The target is an MmcQ/YjbR family DNA-binding protein from Pandoraea.

Target sequence: MPSTISNSLLWIFEPLENDETFIPRKMFGADVAYVHGEQCLAVIDRDAPWDGLLVCTSREHHASLMGEMPVLRPHPVLGKWLYLPQSEAEFESVARHLTARVLAGDPRIGVEPKPRKPRKPRQPGK

Starting nanobody, numbered sequentially along the chain: QVQLVESGGGLVQVGGSLRLSCVVSGSIFSVSRPGWYRQAPGKRREMVADIFVNGRTYYAGSVKGRFTISRDNAKKTSYLQMNNVKPEDTGVYYCRLLTLDDYWGQGTQVTVSS

Predicted complex (target, then binder):
């Protein structure tokens, strides 16, 4: 992996670093947290609406998650996922709550990666 | 304020079985992810198994098919059933509760005698 760091929101993933099943991956200018092989959270540090935290979920969980955390909204481009803009006053507290839910294995968070036929980059195996 | 207490360790013969328990003080258990780790002398601590809130489990390859993790939310307890134990299973077994604060027990010794 390159040692270049370009995402100012990677601190959100720090509590996951002690989880042996956590694997961070860079995808399309975002950093994505995988836990137990599922995509759970993505952080992006660009211009809105790509400035904040994405919750990897499905539409069936939107009402429940938004009811619990009203600042979440469907992402305007990736509408199956929920979006927490960095500009929200509650950004840090909601991001920490979401990370705790990921650590616990909240069934509303986590999406099986789509099967792809990639040129397999080397997986660290950790 | 959150405390994890392991029990059930001890001496077991090769091929035998042992059941470890971890009792957690506090309501956080039911919304958390309990796990079991082990450390053999001179080796790094390694993950053995964990179990999600919804019951989904994960096992290290070296124990898959032999060990079973389970949870009882009413008793705030996670269990590790160790079957067909091998000498390489010897070590100190720790329960862990994966949260933002990352809680560990004190550990319980498991010794597999040949």
């Amino acid at each position: 992996m390159p040692s270049t760091i370009s995402n100012s929101l990677l601190w959100i993933f720090e509590p996951l670093e002690n989880d042996e099943t956590f694997i961070p991956r860079k995808m399309f200018g975002a950093d994505v947290a995988y836990v137990h092989g599922e995509q759970c959270l993505a952080v992006i540090d660009r211009d809105a609406p790509w400035d904040g935290l994405l919750v990897c979920t499905s539409r069936e969980h939107h009402a429940s998650l938004m009811g619990e955390m009203p600042v979440l909204r469907p992402h305007p481009v990736l509408g199956k996922w929920l979006y927490l803009p960095q500009s929200e006053a509650e950004f840090e507290s909601v991001a920490r709550h979401l990370t705790a839910r990921v650590l616990a294995g909240d069934p509303r968070i986590g999406v099986e990666p789509k099967p792809r036929k990639p040129r397999k980059p080397r997986q660290p195996g950790k | 304020q959150v405390q994890l207490v392991e029990s059930g360790g001890g001496l077991v013969q090769v091929g035998g079985s042992l059941r470890l328990s971890c009792v957690v003080s506090g309501s956080i258990f039911s919304v958390s992810r309990p796990g079991w780790y082990r450390q053999a002398p001179g080796k790094r601590r390694e993950m053995v198994a964990d179990i999600f809130v919804n019951g989904r489990t994960y096992y290290a390859g070296s124990v898959k098919g032999r060990f079973t993790i389970s949870r009882d939310n009413a008793k705030k307890t996670s269990y590790l059933q160790m079957n067909n134990v091998k000498p390489e299973d010897t070590g100190v077994y720790y329960c862990r509760l994966l949260t933002l604060d990352d809680y560990w027990g004190q550990g319980t010794q498991v010794t597999v005698s040949s």

Every structure and binding effect described here is a computed prediction, and none has been measured.

## Round 1: Position 54 in CDR2

Which way does the nanobody edit Asn54Gly move binding? Predicted binding improves greatly. Asn54 rests against the target's Pro107, whereas glycine only grazes Pro107 and Gly105, and the binder's Asp50 gains contact with the target's His36. The loop probably benefits from glycine's small size or backbone freedom. The edit joins the running best.

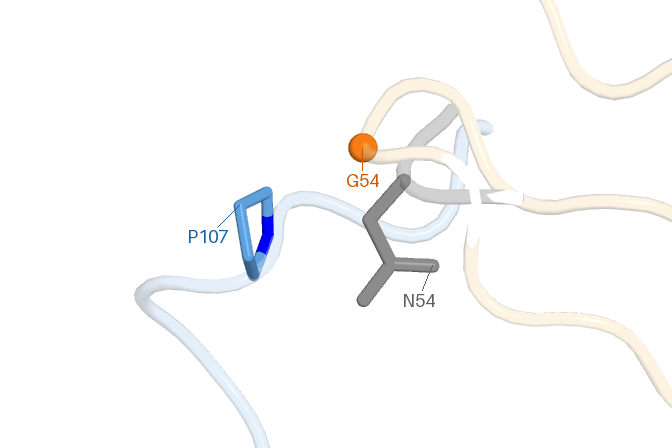
Asn54Gly beside the target's Pro107, with the old side chain in gray, the new in orange and target residues in blue. Dashes in these pictures mark polar contacts in a single prediction; some don't hold up in repeat predictions, and the text doesn't count them.

## Round 2: Position 58 in CDR2

Is the Tyr58His variant worse at binding than the running best? Yes, it is predicted to be far worse. Tyr58 lies against the target's His36, and with histidine there the complex cannot be placed reliably. With no trustworthy structure, the cause remains open. Tyrosine stays.

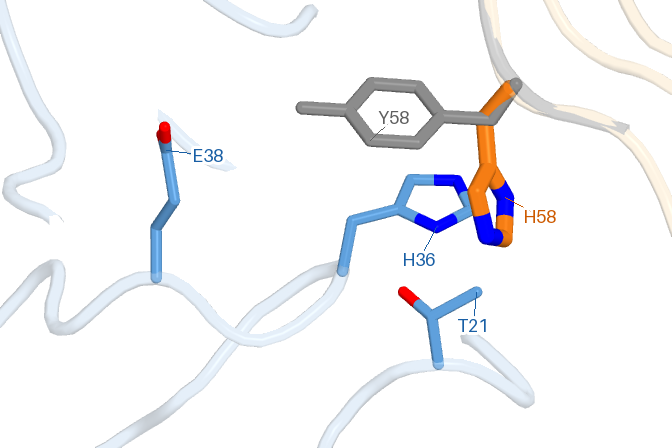
Tyr58His, overlaid on the earlier design's pose, near the target's Thr21, His36 and Glu38.

## Round 3: Position 31 in CDR1

Does Val31Glu outperform the running best? It does, in the prediction. Valine only brushes the target's Ala104, while glutamate also reaches toward the target's Arg101. The contact is faint, but a negative charge near that arginine plausibly helps. Glu31 is kept.

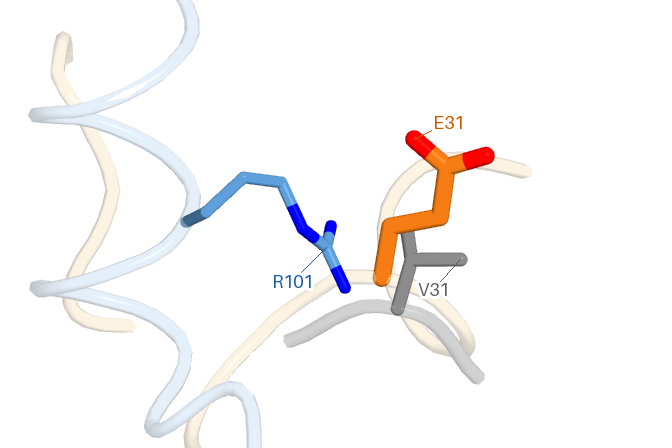
Val31Glu near the target's Arg101.

## Round 4: Position 98 in CDR3

Would Leu98Thr impair recognition of the target? Yes, predicted recognition suffers. Leucine spans the target's Asp19 and Leu103, but the shorter threonine reaches only Leu103. The target's Glu20 also loses its hydrogen bond with the binder's Tyr37 and its salt bridge with the binder's Arg96. Leucine may help seat this whole acidic loop, and it stays.

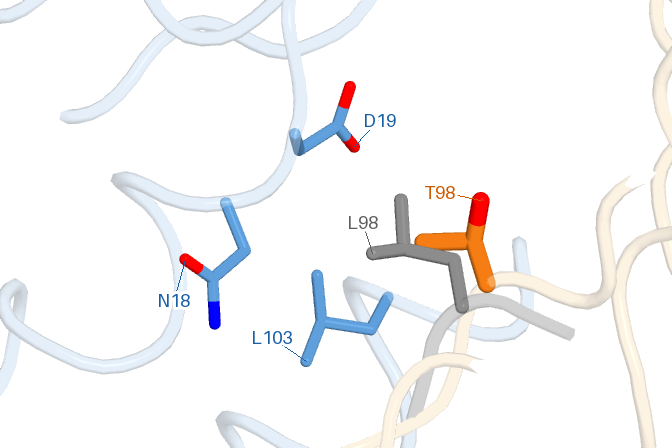
Leu98Thr with the target's Asn18, Asp19 and Leu103.

## Round 5: Position 99 in CDR3

Does Thr99Gly make a better, worse or equivalent binder? The prediction is about equivalent. Threonine hardly meets the target's Leu103, and glycine makes only glancing contact with the target's Ala100, Leu103 and Ala104. The binder's Tyr37 loses its bond to Glu20, and its Leu100 leaves the target's Pro15, at no evident cost. The running best is unchanged.

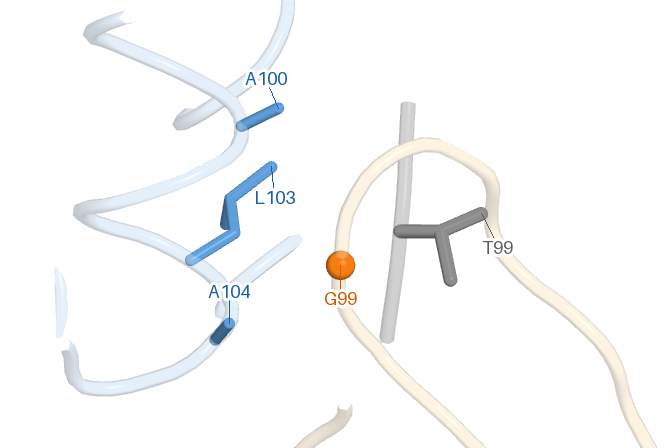
Thr99Gly beside the target's Ala100, Leu103 and Ala104.

## Round 6: Positions 34, 53 and 58

With Pro34Ala, Val53Ile and Tyr58His together, would the nanobody lose grip? No, its predicted grip tightens. Ile53 keeps valine's backbone hydrogen bond and packing with the target's Ala104, and its extra carbon extends contact to Asp106. His58 lies against the target's His36 as tyrosine does, and adds a hydrogen bond to it. Position 34, in CDR1, has no lasting target contact before or after, and the binder's Leu98 slips off the target's Leu103.

No single edit can take the credit. Tyr58His fares badly alone in round 2, so its effect seems to depend on its companions. All three edits carry forward.

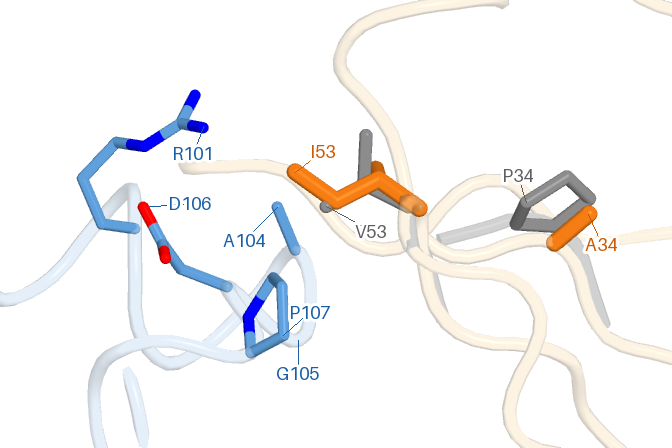
Val53Ile and Pro34Ala, with the target's Arg101 and Ala104 through Pro107.

## Round 7: Positions 53, 54 and 58

Which way does binding go with Ile53Val, Gly54Asn and His58Asn? Sharply downward, the prediction says. Val53 gives up the target's Asp106, and Asn54 puts a side chain back against Pro107. Asn58 preserves both the hydrogen bond and the packing with the target's His36. The two reversions are plausible suspects, though this combination cannot separate the effects. None is kept.

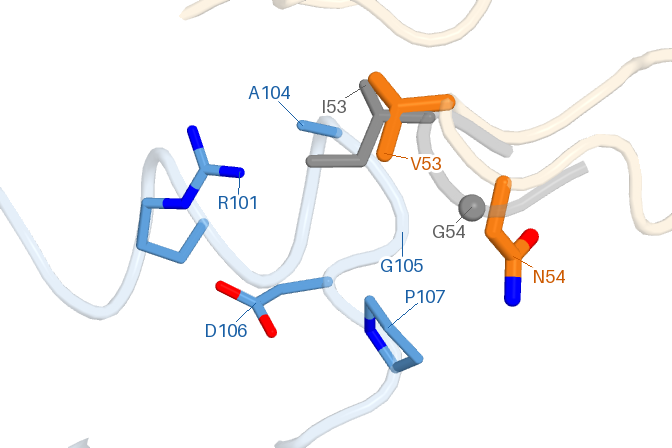
Ile53Val and Gly54Asn near the target's Ala104, Asp106 and Pro107.

## Round 8: Positions 54, 96 and 100

Is a variant with Gly54Ala, Arg96Met and Leu100Val worse than the running best? Yes, its modelled binding is much worse. In CDR3, Arg96 hydrogen-bonds to the backbone of the target's Asn18 and forms a salt bridge with Glu20, and uncharged methionine does neither. Val100 still touches the target's Ala100 but falls short of Pro15, while Ala54 meets Pro107.

The binder's Tyr37 and His58 also lose their hydrogen bonds, although Leu98 regains the target's Leu103. The blame cannot be divided, and the set is dropped.

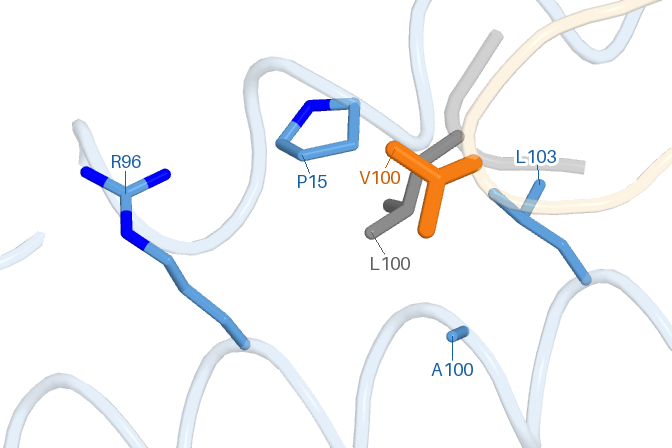
Leu100Val with the target's Pro15, Arg96, Ala100 and Leu103.

## Round 9: Position 33 in CDR1

Does Arg33Gly outperform the running best? No, it is predicted to fall far behind. Arginine forms a salt bridge with the target's Asp19, hydrogen-bonds to the backbone of Leu103 and lies along Leu103 and Ala104. Glycine has no side chain for these jobs, and no dependable binding arrangement emerges. Arg33 looks like an anchor, and it stays.

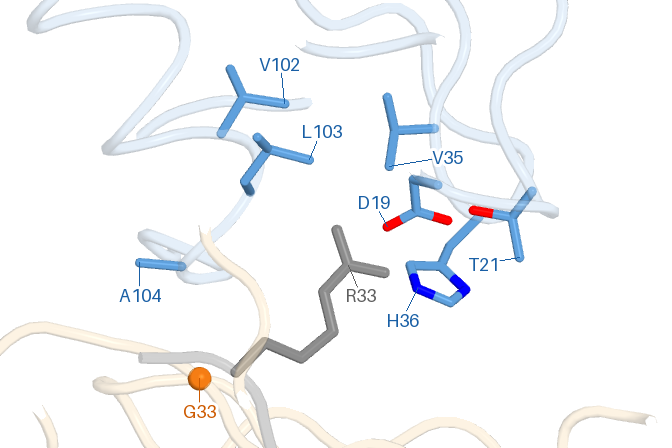
Arg33Gly among the target's Asp19, His36, Leu103 and Ala104.

## Round 10: Positions 50, 53 and 102

Would Asp50Arg, Ile53Ala and Asp102Leu impair recognition? Yes, severely, according to the prediction, which leaves the complex's geometry uncertain. In the running best, Asp50 hydrogen-bonds to the target's His36, Ile53 covers Ala104 and Asp106, and Asp102 in CDR3 just skims the target's Asn18. A bulky, reversed charge at 50 or a trimmed side chain at 53 could each hurt, but neither is isolated here. All three are discarded.

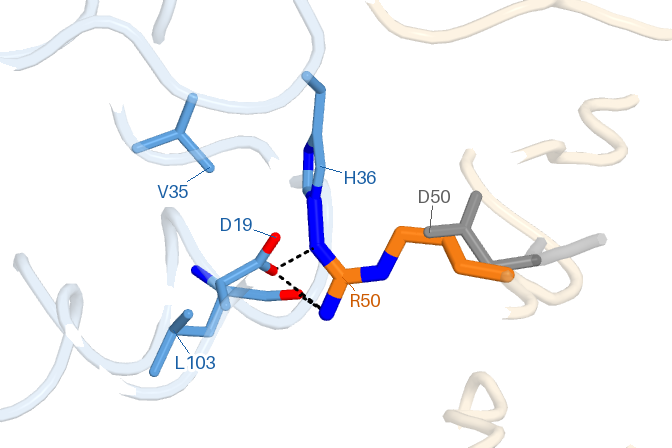
Asp50Arg near the target's Asp19, Val35, His36 and Leu103.

## Round 11: Positions 50, 52 and 96

Do Asp50Leu, Phe52Val and Arg96Met give a better, worse or equivalent binder? A far worse one is predicted, again without a reliable structure. Leucine cannot supply Asp50's hydrogen bond to the target's His36, valine lacks the ring that Phe52 lays against His36 and Gly105, and methionine lacks the charge that pairs with Glu20. Any of these losses might matter. The running best stands.

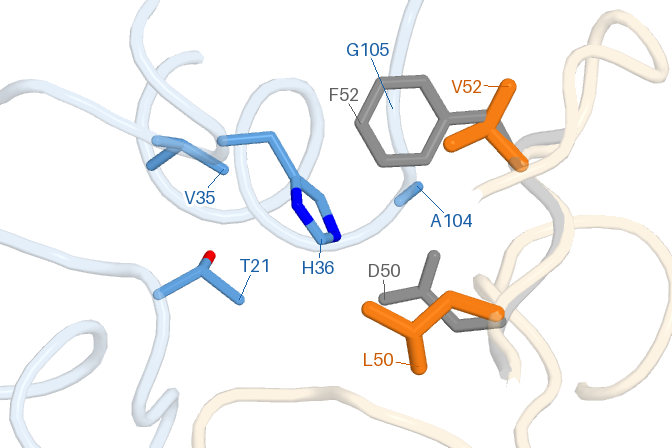
Phe52Val and Asp50Leu, overlaid on the earlier design's pose, near the target's Val35, His36 and Gly105.

## Round 12: Position 52 in CDR2

Would Phe52Tyr loosen the nanobody's grip? No, the computed grip stays about the same. Both rings sit against the target's His36 and Gly105, and tyrosine's hydroxyl finds no new partner. The shared aromatic ring seems to do the work. Phe52 remains.

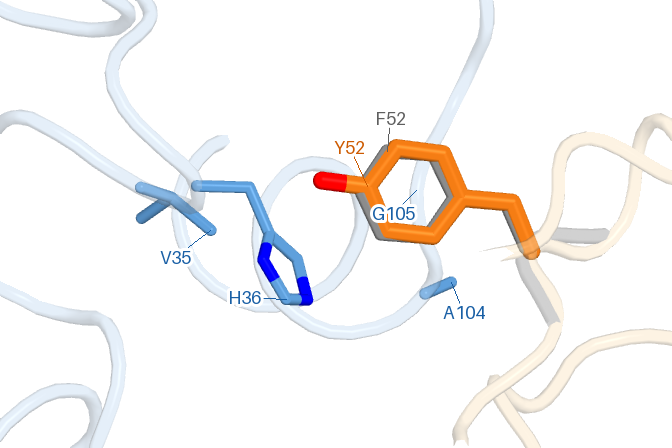
Phe52Tyr beside the target's His36 and Gly105.

## Round 13: Position 54 on its own

In which direction does Gly54Asn shift binding? Predicted binding deteriorates. Asparagine once more leans on the target's Pro107, which glycine merely skirts. This agrees with round 1 and suggests that extra contact here is not worth the crowding or lost flexibility. Glycine stays.

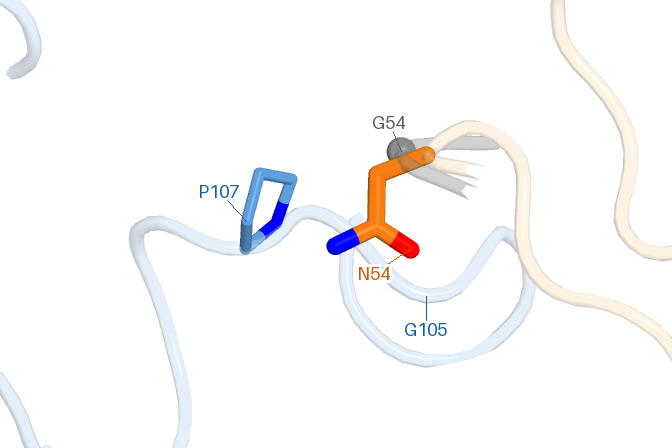
Gly54Asn next to the target's Gly105 and Pro107.

## Round 14: Positions 52, 54 and 98

Is the variant with Phe52His, Gly54Phe and Leu98Tyr worse at binding? Yes, by a wide predicted margin. His52 keeps the target's Gly105 but loses His36, Phe54 sets a large ring against Pro107, and Tyr98 touches Leu103 as well as Asp19.

Elsewhere, the binder's Arg33 gains a hydrogen bond to His36, but its Tyr37 loses the bond to Glu20, Asp50 no longer packs with His36, and Ile53 leaves Asp106. The spread of losses suggests a shifted fit, with no one edit clearly responsible. None is adopted.

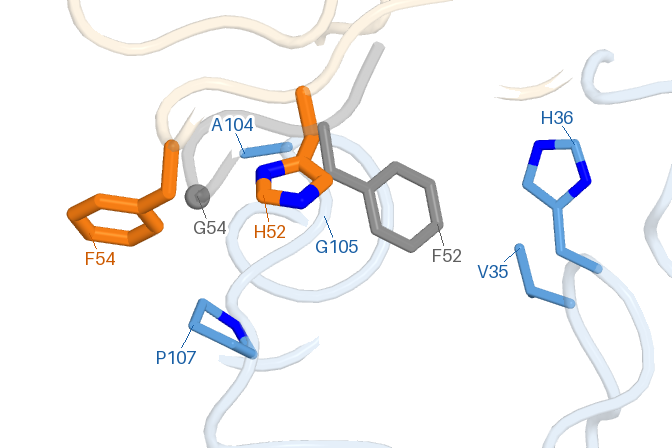
Phe52His and Gly54Phe with the target's His36, Gly105 and Pro107.

## Round 15: Position 33 again

Does Arg33Lys outperform the running best? No, it is expected to bind far less well. Lysine keeps the salt bridge with the target's Asp19 and the contact with Ala104, but loses both the backbone hydrogen bond and the packing with Leu103. New contacts from the binder's Leu98 to Asn18 and Leu103 do not compensate.

Charge alone is apparently not enough: arginine's longer side chain and branched tip can engage Asp19 and Leu103 at once. Arg33 is retained.

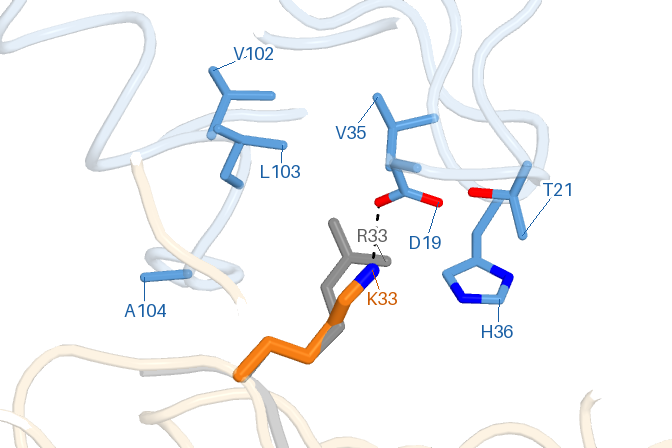
Arg33Lys with the target's Asp19, Leu103 and Ala104.

## Round 16: Position 50 in CDR2

Would Asp50Asn impair recognition? Yes, the modelled binding weakens. Aspartate nestles against the target's His36 and hydrogen-bonds to it, while asparagine only brushes His36 and Glu20. The binder's Leu98 picks up the target's Leu103, to no net benefit. Since the two side chains are similar in shape, the carboxylate is probably what suits the histidine. Asp50 stays.

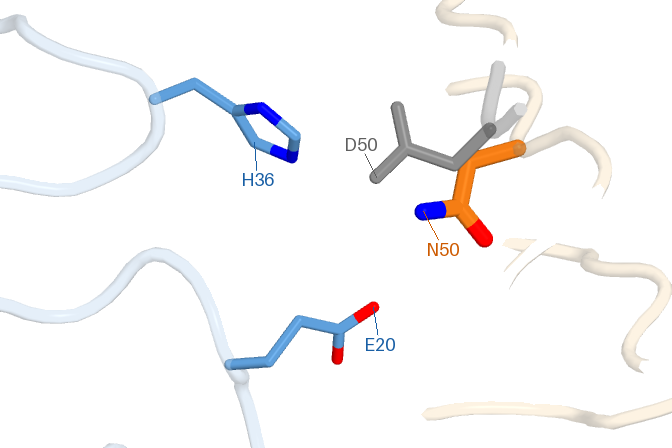
Asp50Asn near the target's Glu20 and His36.

## Round 17: Positions 52, 58 and 102

Do Phe52Val, His58Leu and Asp102Thr make the binder better, worse or equivalent? Much worse, in the prediction. Val52 still touches the target's His36 and Gly105, Leu58 touches His36 but cannot hydrogen-bond to it, and Thr102 loses aspartate's faint contact with Asn18.

The binder's Asp50 also loses its bond to His36, and Arg33 its packing with Leu103. Arg33 and Arg56 find new contacts with His36, and Arg56 settles against the target's Glu38. This rearrangement may be a poor substitute, though no edit is isolated. The set is dropped.

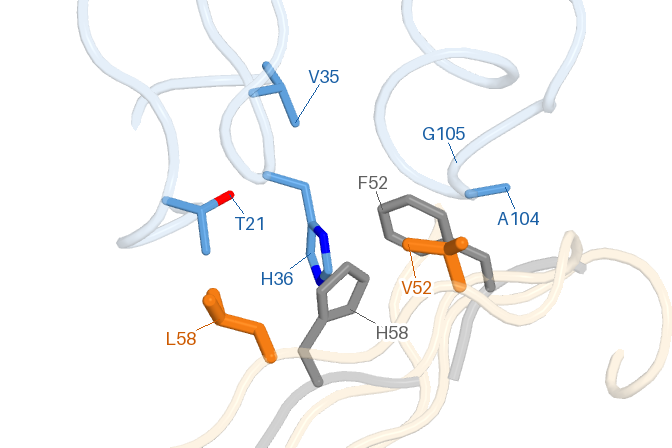
Phe52Val and His58Leu near the target's Thr21, His36 and Gly105.

## What this target wants

The best design comes from round 6 and carries Val31Glu, Pro34Ala, Val53Ile, Asn54Gly and Tyr58His. It is predicted to bind far better than the start, with a confidently modelled interface.

Final sequence: QVQLVESGGGLVQVGGSLRLSCVVSGSIFSESRAGWYRQAPGKRREMVADIFIGGRTHYAGSVKGRFTISRDNAKKTSYLQMNNVKPEDTGVYYCRLLTLDDYWGQGTQVTVSS

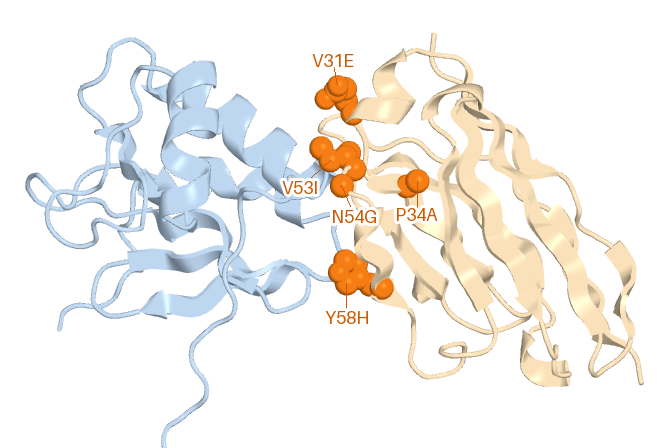
The final complex, with the target in pale blue, the binder in pale orange and side chains that differ from the start as orange spheres.

The predictions favor arginine at binder position 33, linking the target's Asp19 to Leu103 and Ala104. Around the target's His36, they favor aspartate at 50 and phenylalanine or tyrosine at 52. His58 adds a hydrogen bond there, but is supported only alongside Ala34 and Ile53. Ile53 holds the target's Ala104 and Asp106, and neighboring position 54 does best as glycine.

In the final model, the binder's Arg96 and Tyr37 hold the target's Glu20, while Leu98 covers Asp19 and Leu100 covers the target's Pro15 and Ala100. Complementary charges complete the interface, with the binder's Glu31 paired to Arg101 and its Arg56 to Glu38. Position 99 tolerates glycine.

The predictions argue against adding a side chain at 54, shortening Leu98, neutralizing Asp50 or replacing Arg33, even with lysine.